# Tuning a nanobody against a putative quinol monooxygenase

The target is a putative quinol monooxygenase from Stappia, possibly just one domain of it, and the binder is a 119-residue nanobody.

Target sequence: MTARPVPAPSPIPVEAPLPYTLVNIFTPTGGTADRLLDVQMQEMARMNEAAAEAGWLGNEVYWASDSSCLVVITRFTDAMAAANWRATPDFAAHLERIAPLIARVDSIPVELIASHSAQRG

Starting nanobody: EVQLVESGGGLVQPGGSLRLSCAASGFLFILYAMSWVRQAPGKGLEWVSYIANFEGPTNYADSVKGRFTISRDNSKNTLYLQMNSLRAEDTASYYCARVSFKTKELDVWGQGTLVTVSS

A model of the two together, with the target as the first chain:
């Protein structure tokens, strides 16, 4: 019984490169919450292809249960992709449409520290 | 109402350092790119530095590159210009200015703060 030779190194699966992730929190101007959501959805449909070409990987859009804010977790291939996208005319037009509907923006770059999943049998 | 208010100017010797601040109010500061522009006595306006919206990239005029650093603190709605290794030719009124979404022109200006570099 000979020890099995180590196979030729295959690519060891590595974790995919981590995207550049932003947690954006938009506090609507009083009375604009439903409009802010509607405009956000319309703008994503309008901008989707151009953003993806610029390195946008997608977002997740959450409504606070008390309607106090819109939370958008957005991901880009890297920080430069995010910066370049934000400098485009498509993004400038987006800002013109949404800025009147929001009273406050908090934008927090975040780093994935851990990911936990429930085990299911 | 939209306002930009600069502070931190003054008299400094050559080789010295100074930090300018620009307090922004009345608009969503994080969404806007910002610039510093200066005007030496008897001269025209000279662009100094730019910082993109959010935590975006910076850029500098060749005359200040390596000596000046633009930064922003979005939680305090404040733009900064750290000026090191100051020279007599840096003597100017320094203005912070907001970059328009539409035109990319500087659409809101502060009152300016005077920096005098003299031995």
């Amino acid at each position: 019984m000979t020890a099995r030779p180590v196979p030729a190194p295959s690519p060891i699966p590595v974790e995919a490169p981590l995207p550049y992730t932003l947690v954006n929190i938009f506090t609507p101007t009083g009375g604009t919450a439903d409009r802010l959501l509607d405009v956000q959805m319309q703008e994503m449909a309008r901008m989707n292809e151009a953003a993806a070409e610029a390195g946008w990987l997608g977002n997740e859009v959450y409504w606070a249960s008390d309607s106090s804010c819109l939370v958008v977790i957005t991901r880009f291939t890297d920080a430069m992709a995010a910066a370049n996208w934000r400098a485009t005319p498509d993004f400038a037009a987006h800002l013109e449409r949404i800025a009147p509907l929001i009273a406050r923006v908090d934008s927090i770059p975040v780093e994935l520290i851990a990911s936990h999943s429930a085990q299911r049998g | 109402e939209v306002q930009l208010v600069e502070s931190g100017g003054g008299l400094v010797q050559p080789g010295g350092s100074l930090r300018l601040s620009c307090a922004a109010s009345g608009f969503l500061f994080i969404l806007y790119a910002m610039s510093w522009v200066r005007q030496a006595p008897g001269k025209g306006l000279e662009w100094v530095s730019y910082i993109a919206n959010f935590e975006g990239p910076t850029n500098y005029a060749d005359s200040v590159k390596g000596r000046f650093t633009i930064s922003r603190d979005n939680s305090k709605n404040t733009l900064y210009l750290q000026m090191n290794s100051l020279r007599a030719e840096d003597t100017a009124s320094y203005y912070c200015a907001r970059v328009s979404f539409k035109t990319k022109e500087l659409d809101v200006w502060g009152q300016g703060t005077l920096v005098t570099v003299s031995s």

Residues are numbered sequentially along each chain, not by an antibody scheme. All structures and shifts in binding described here are computed, and none has been checked by experiment.

The nanobody sits across target helices and a neighboring strand. In its CDR1 loop, L28 rests on target A99, I102 and R104, I30 on target V105 and S107, and L31 on target L95 and V105. In CDR2, F54 meets target R86, F91 and S107, while P57 touches target A83. In CDR3, F101 lies against target L95 and E96, and K102 also reaches that glutamate.

Each variant is built on, and compared with, the working design, meaning the best so far. Changes always refer to the nanobody, and target residues are marked as such.

## The strand and the neighboring helices

What does L28V+I30V do, shortening the CDR1 side chains that lie along the target from A99 to S107?

Prediction: The variant binds worse, and the starting design stays. The model cannot place it reliably, though valines may simply be too short to cover this surface.

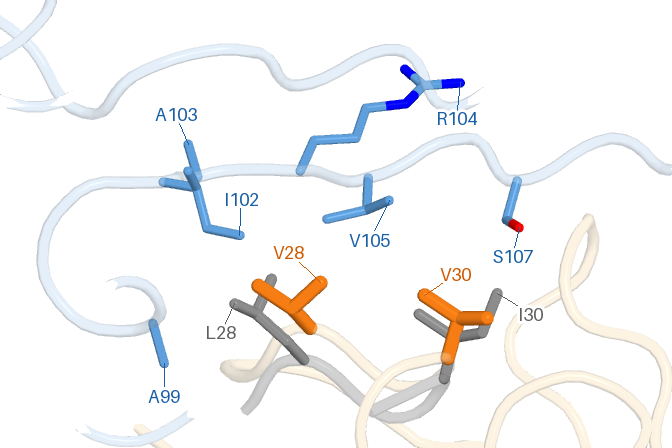
L28V+I30V beside target A99, I102, R104, V105 and S107, with old side chains in gray, new ones in orange and target residues in blue. Each close-up shows one of several predicted models, with close polar atoms joined by dashes; a bond that most other predictions lack is treated as absent in the text.

How does F54Y+K102T fare, adding a hydroxyl to the ring on target R86, F91 and S107 and replacing the lysine on target E96?

Prediction: It scores above the start and becomes the working design. Y54 keeps the same neighbors, T102 touches target A92 as well as E96, and the nanobody's F101 gains target A99. A compact threonine may let CDR3 settle closer, but either change could be responsible.

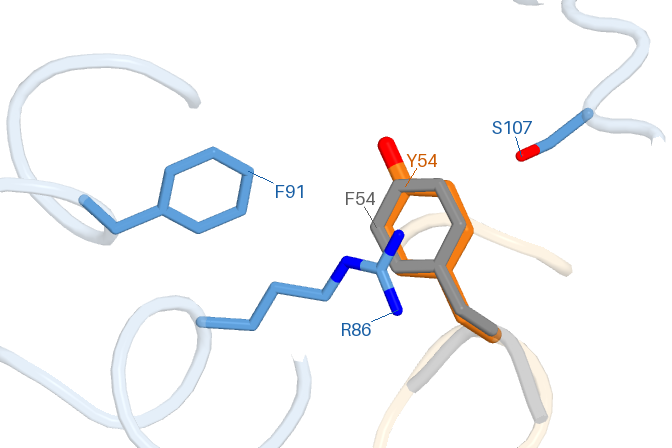
F54Y with target R86, F91 and S107.

What about L28R+L31F, which replaces one leucine now on target I102, R104 and V105 and another on target L95 and V105?

Prediction: Affinity is far lower, so both leucines stay. No trustworthy pose emerges. Arginine would bring positive charge near target R104, and phenylalanine may crowd its site.

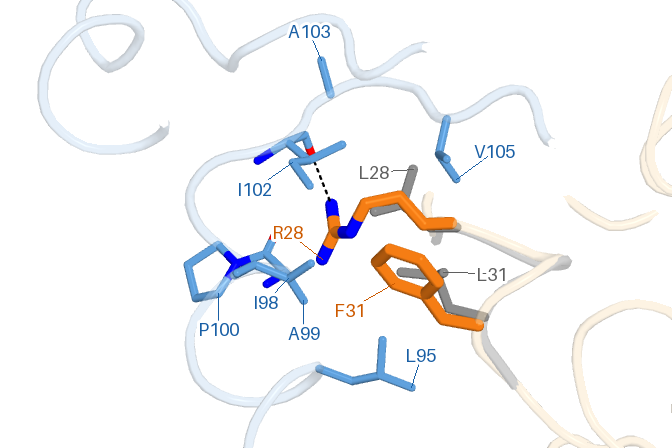
L28R+L31F near target L95, A99, I102 and V105.

What happens with Y54W+T102R, enlarging both the ring on target R86, F91 and S107 and the residue on target A92 and E96?

Prediction: It scores about level with the working design and is not kept. W54 hydrogen-bonds to target S107 and R102 forms a salt bridge with target E96. However, position 102 leaves target A92 and the nanobody's L31 leaves target V105, so lost packing may cancel the polar gains.

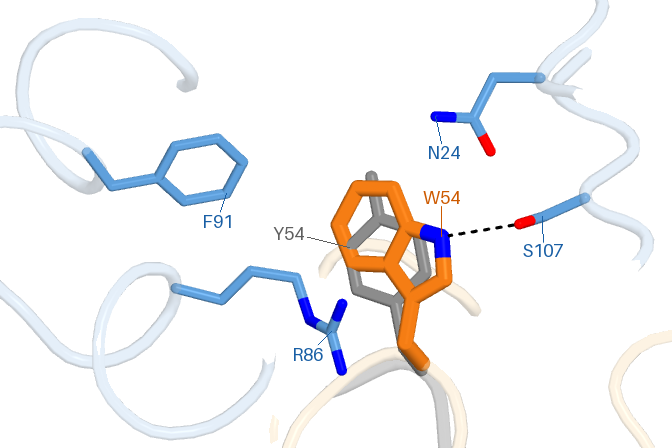
Y54W among target N24, R86, F91 and S107.

Where does L31F+T102A land, with a ring replacing the leucine on target L95 and V105 and alanine replacing the threonine on target A92 and E96?

Prediction: It comes out behind and is dropped. Its placement is uncertain. L31F has now featured in two setbacks, which suggests a size limit there without isolating one.

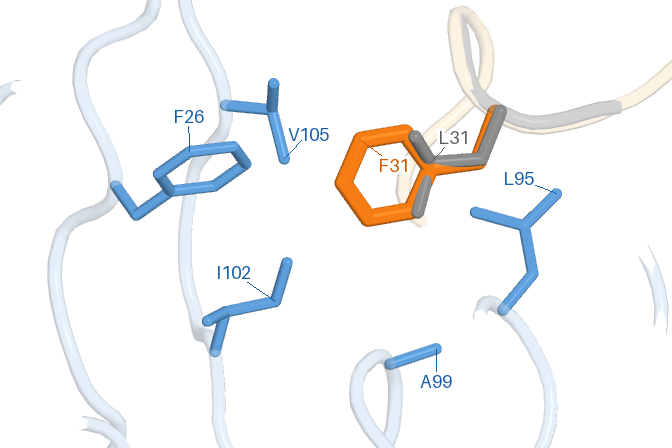
L31F, laid onto the earlier design's pose, near target F26, L95 and V105.

## CDR2 and the loops on either side

Nanobody N53 only grazes target R86, F91 and L95, while nanobody S100 and E105 make no lasting contact. What comes of N53M+S100A+E105A?

Prediction: The variant is expected to bind far better, and all three changes are carried forward. M53 now nestles against the residues that asparagine grazed, and its flexible, nonpolar chain plausibly suits the target's ring, leucine and arginine stem. The alanines stay out of contact but could matter indirectly. The nanobody's T102 trades its packing for a hydrogen bond to target E96, and its Y54 leaves target F91.

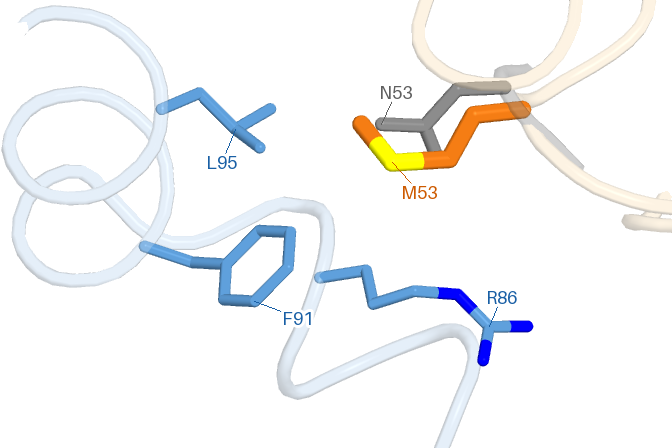
N53M with target R86, F91 and L95.

How does CDR2 take Y54I+P57G, replacing the ring on target R86 and S107 and the proline now on target M80 and A83?

Prediction: It scores far below the working design, which stands. I54 keeps those partners and adds target L22, and the nanobody's E55 hydrogen-bonds to target Y20, but G57 has no stable contact. Losing the ring, or proline's packing and stiffness, probably outweighs the additions.

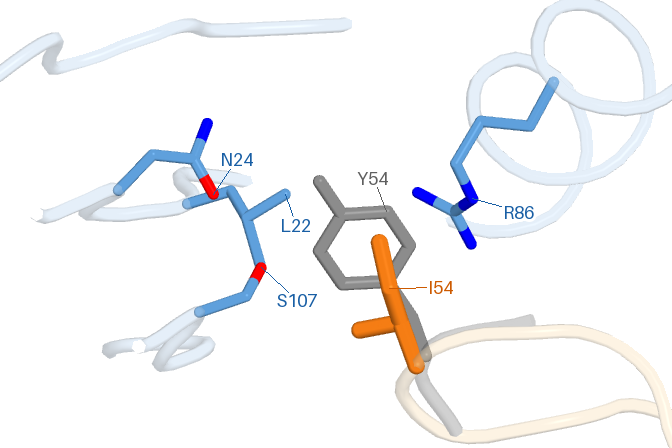
Y54I among target L22, N24, R86 and S107.

Both I30 and L31 of the nanobody touch target V105, and L31 also meets target L95. What does I30V+L31M do?

Prediction: The pair is expected to hurt and is set aside. Both positions keep their partners, M31 adds target F26, and the nanobody's Y54 reaches target L22. These contacts do not explain the decline.

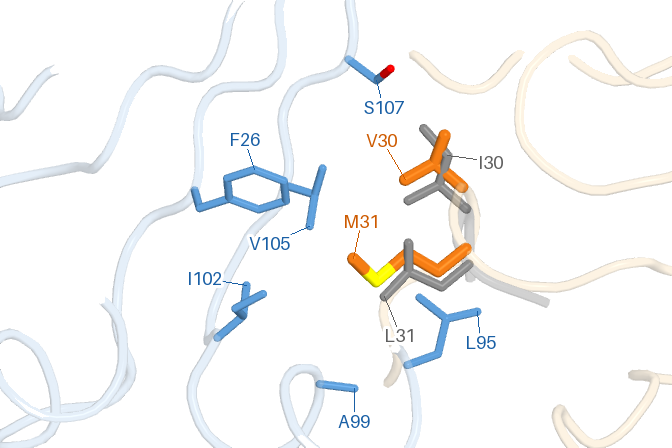
I30V+L31M near target F26, L95, V105 and S107.

## The nonpolar stretch from target F91 to V105

Nanobody L28 now spans target A99, I102, R104 and V105, F101 covers target L95, E96 and A99, and T102 hydrogen-bonds to target E96. How does L28F+F101V+T102L compare?

Prediction: It falls far behind, with no dependable pose, and is discarded. All three replacements are hydrophobic, so shape or the missing hydroxyl may matter more than greasiness.

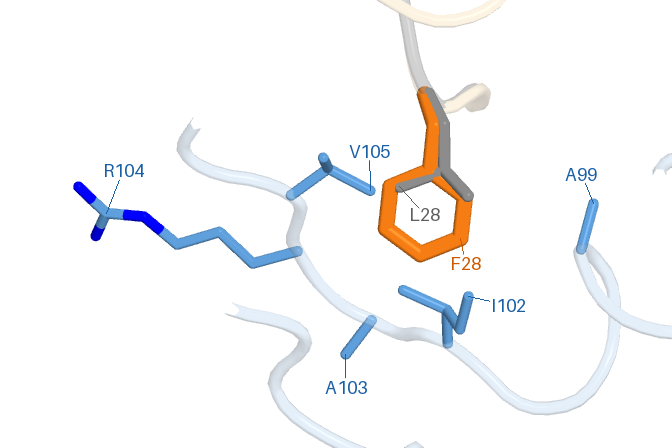
L28F, laid onto the earlier design's pose, beside target A99, I102, R104 and V105.

What follows from L31P+M53F+F101Y, which alters the leucine, methionine and phenylalanine surrounding target L95?

Prediction: Binding is far worse, and nothing is kept. The model finds no convincing arrangement. Proline may distort CDR1, or a rigid ring may not fit where methionine bends.

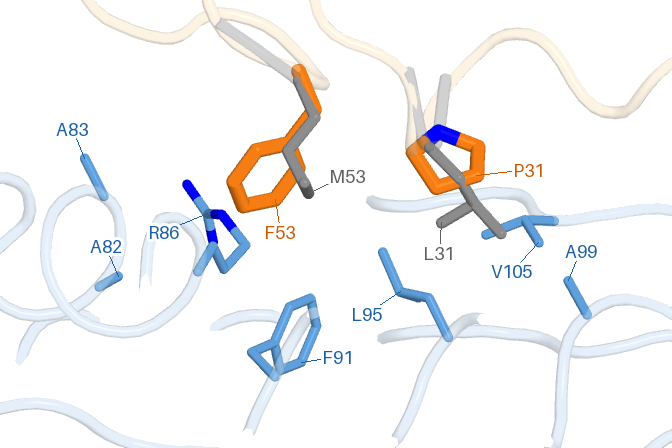
M53F and L31P, laid onto the earlier design's pose, near target R86, F91, L95 and V105.

What is the effect of Y54F+F101L, removing the hydroxyl from the ring on target R86 and S107 and shrinking the residue on target L95, E96 and A99?

Prediction: Affinity is much lower, so both original rings remain. F54 holds the same partners, but L101 no longer reaches target A99. That lost coverage is a plausible cause, although the hydroxyl could count too.

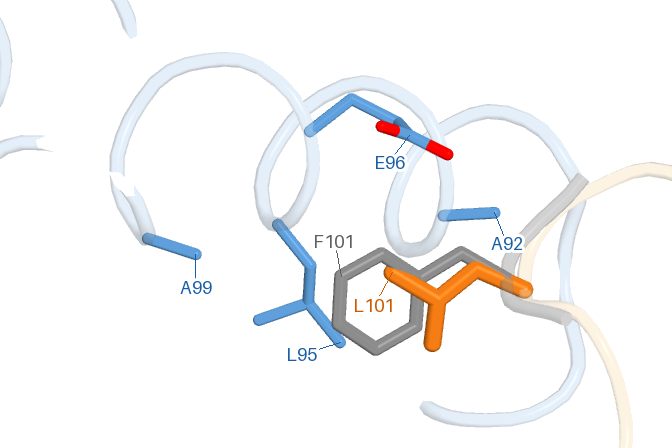
F101L with target A92, L95, E96 and A99.

How about M53N+T102V, restoring asparagine where methionine meets target R86, F91 and L95, and replacing the threonine bonded to target E96?

Prediction: The variant scores far below the working design and goes no further. N53 again only brushes its neighbors, V102 touches target A92 and E96 without the hydrogen bond, and the nanobody's Y54 regains target F91. With both earlier alanines still present, this supports a role for methionine, though T102V clouds the comparison.

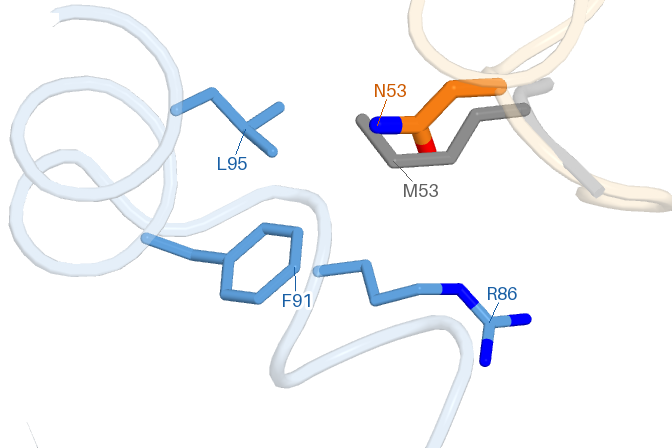
M53N with target R86, F91 and L95.

Nanobody L28 lies on target A99, I102, R104 and V105, E55 skims target P109, and T102 bonds to target E96. What does L28F+E55Q+T102R bring?

Prediction: It binds much worse and is left behind. No reliable pose is available to explain why. R102 appeared earlier without a net cost, so suspicion leans toward the other changes, particularly the recurring L28F.

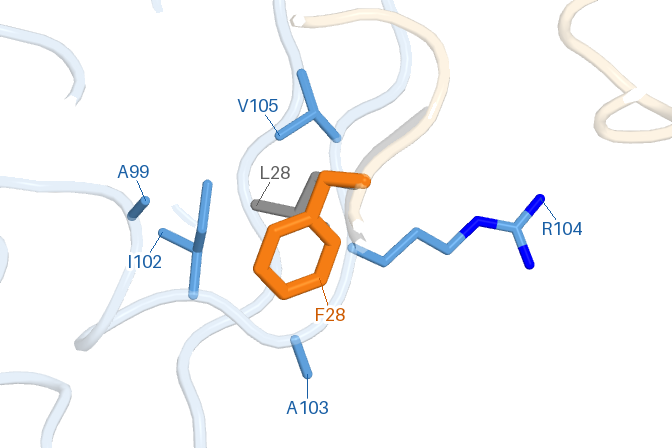
L28F beside target A99, I102, A103, R104 and V105.

What if the CDR3 ring moves along one position, with F101I+T102Y replacing the residue on target L95, E96 and A99 and the one bonded to target E96?

Prediction: This comes out far behind, leaving the working design unchanged. I101 touches target A92 and L95 but loses E96 and A99. Y102 lies on target A92, A93 and E96 and hydrogen-bonds to the backbone of A93. A ring next door apparently cannot replace the one at 101.

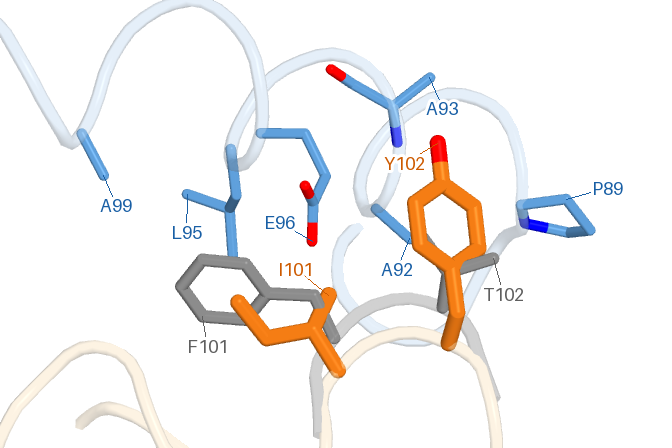
F101I+T102Y with target A92, A93, L95, E96 and A99.

## Around target R86 and E96

Nanobody L31 sits on target L95 and V105, Y54 on target R86 and S107, and P57 on target M80 and A83. How does L31P+Y54F+P57R turn out?

Prediction: The combination is expected to hurt badly and is not adopted. The docking is uncertain, but adding a proline to one loop and removing one from another could reshape both.

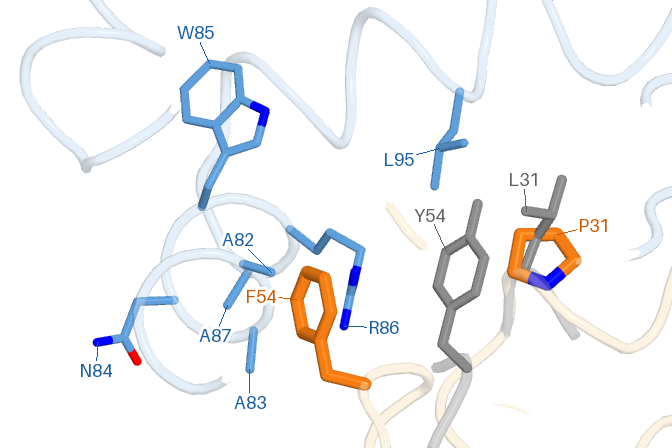
Y54F and L31P, laid onto the earlier design's pose, near target A83, R86, A87 and L95.

And L28N+M53P+Y54L, which replaces the leucine by target I102, the methionine on target F91 and the tyrosine on target R86?

Prediction: Affinity is far lower, and the working design holds. The variant has no well-defined placement. It probably gives up too much nonpolar surface, and proline may also strain CDR2.

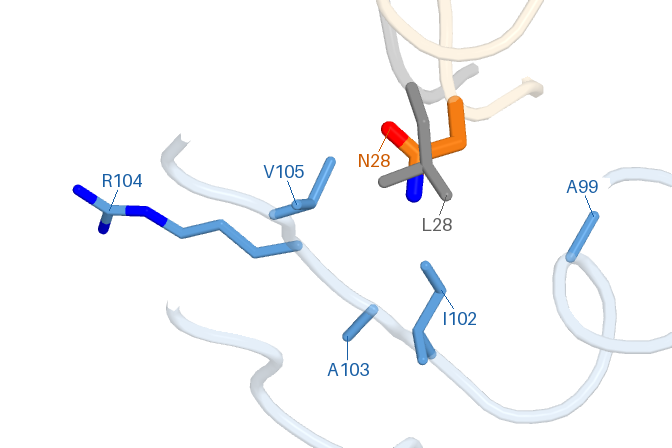
L28N beside target A99, I102, R104 and V105.

What happens when I30M+Y54D+F101L changes the residues on target V105, on target R86 and S107, and on target L95, E96 and A99?

Prediction: It scores far below the working design and is passed over. Aspartate might pair with target R86 in principle, but no credible pose shows that. Losing both aromatic rings is a likely burden.

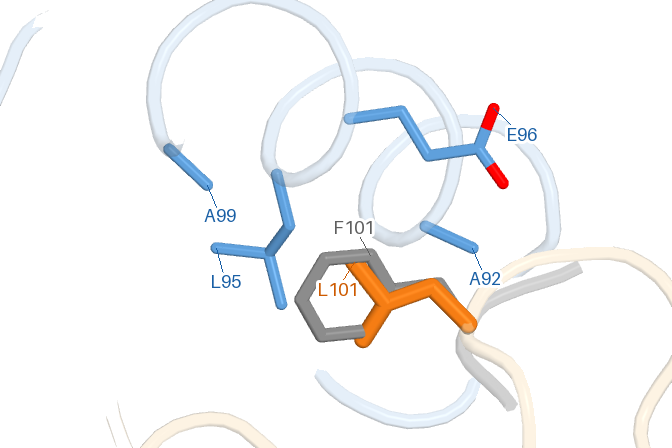
F101L near target A92, L95, E96 and A99.

How does M53G+Y54F+T102V do, removing the side chain on target R86, F91 and L95 along with the hydroxyls of the residues on target S107 and E96?

Prediction: It binds far worse, so none of it carries forward. G53 makes no lasting contact, F54 picks up target F91, and V102 rests on target A92 and E96. The nanobody's E55 bonds to target Y20. These additions seemingly cannot make up for the missing methionine and hydroxyls.

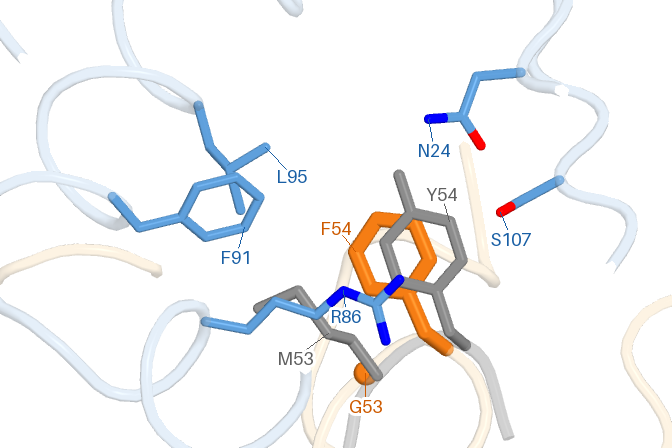
M53G+Y54F among target N24, R86, F91, L95 and S107.

Nanobody T102 hydrogen-bonds to target E96, while nanobody T103 has no stable target contact. What does T102E+T103S do?

Prediction: The variant comes out ahead and becomes the working design. E102 lies against target A92, A93 and E96, and S103 stays off the target. Broader packing may help, but it puts two negative charges close together, so the contacts explain the gain poorly. Neither change can be credited alone.

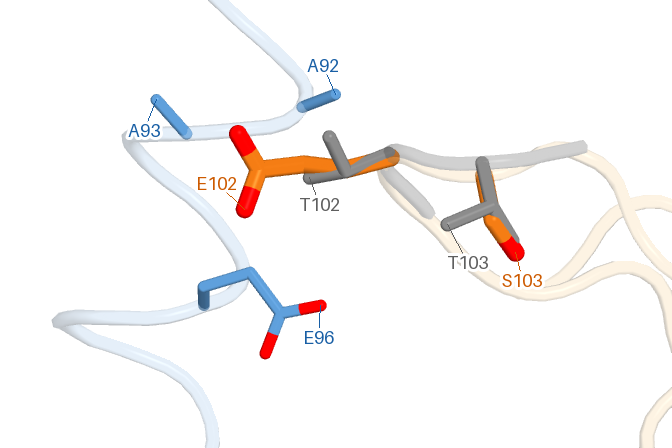
T102E+T103S near target A92, A93 and E96.

## What this target wants

The best design overall carries N53M+F54Y+S100A+K102E+T103S+E105A. It is predicted to bind far better than the start, with a confidently modelled interface.

Final nanobody: EVQLVESGGGLVQPGGSLRLSCAASGFLFILYAMSWVRQAPGKGLEWVSYIAMYEGPTNYADSVKGRFTISRDNSKNTLYLQMNSLRAEDTASYYCARVAFESKALDVWGQGTLVTVSS

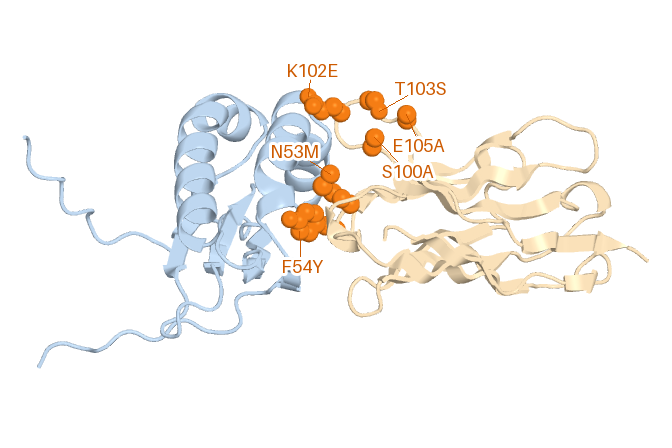
The final complex, with the target in pale blue, the nanobody in pale orange and side chains that differ from the start as orange spheres.

The predictions favor a largely nonpolar interface with closely matched shapes, though every variant combines changes, so each preference is an inference. In CDR1, they favor branched aliphatic residues: L28 along target A99 and I102 through V105, I30 on target V105, and L31 between target L95 and V105.

In CDR2, they favor flexible M53 against target R86, F91 and L95, an aromatic at 54 on target R86 and S107, and P57 on target M80 and A83. Tyrosine is the ring retained, while tryptophan appears in a variant predicted to bind about equally well.

In CDR3, they favor F101 across target L95, E96 and A99. Position 102 looks more permissive, with threonine and glutamate both appearing in predicted gains, and a salt bridge to target E96 seems unnecessary.

The predictions argue against resizing the CDR1 side chains, introducing proline at 31 or 53, stripping side chains from 53 or 57, and giving up the rings at 54 or 101. A new hydrogen bond or extra contact does not, by itself, signal better predicted binding.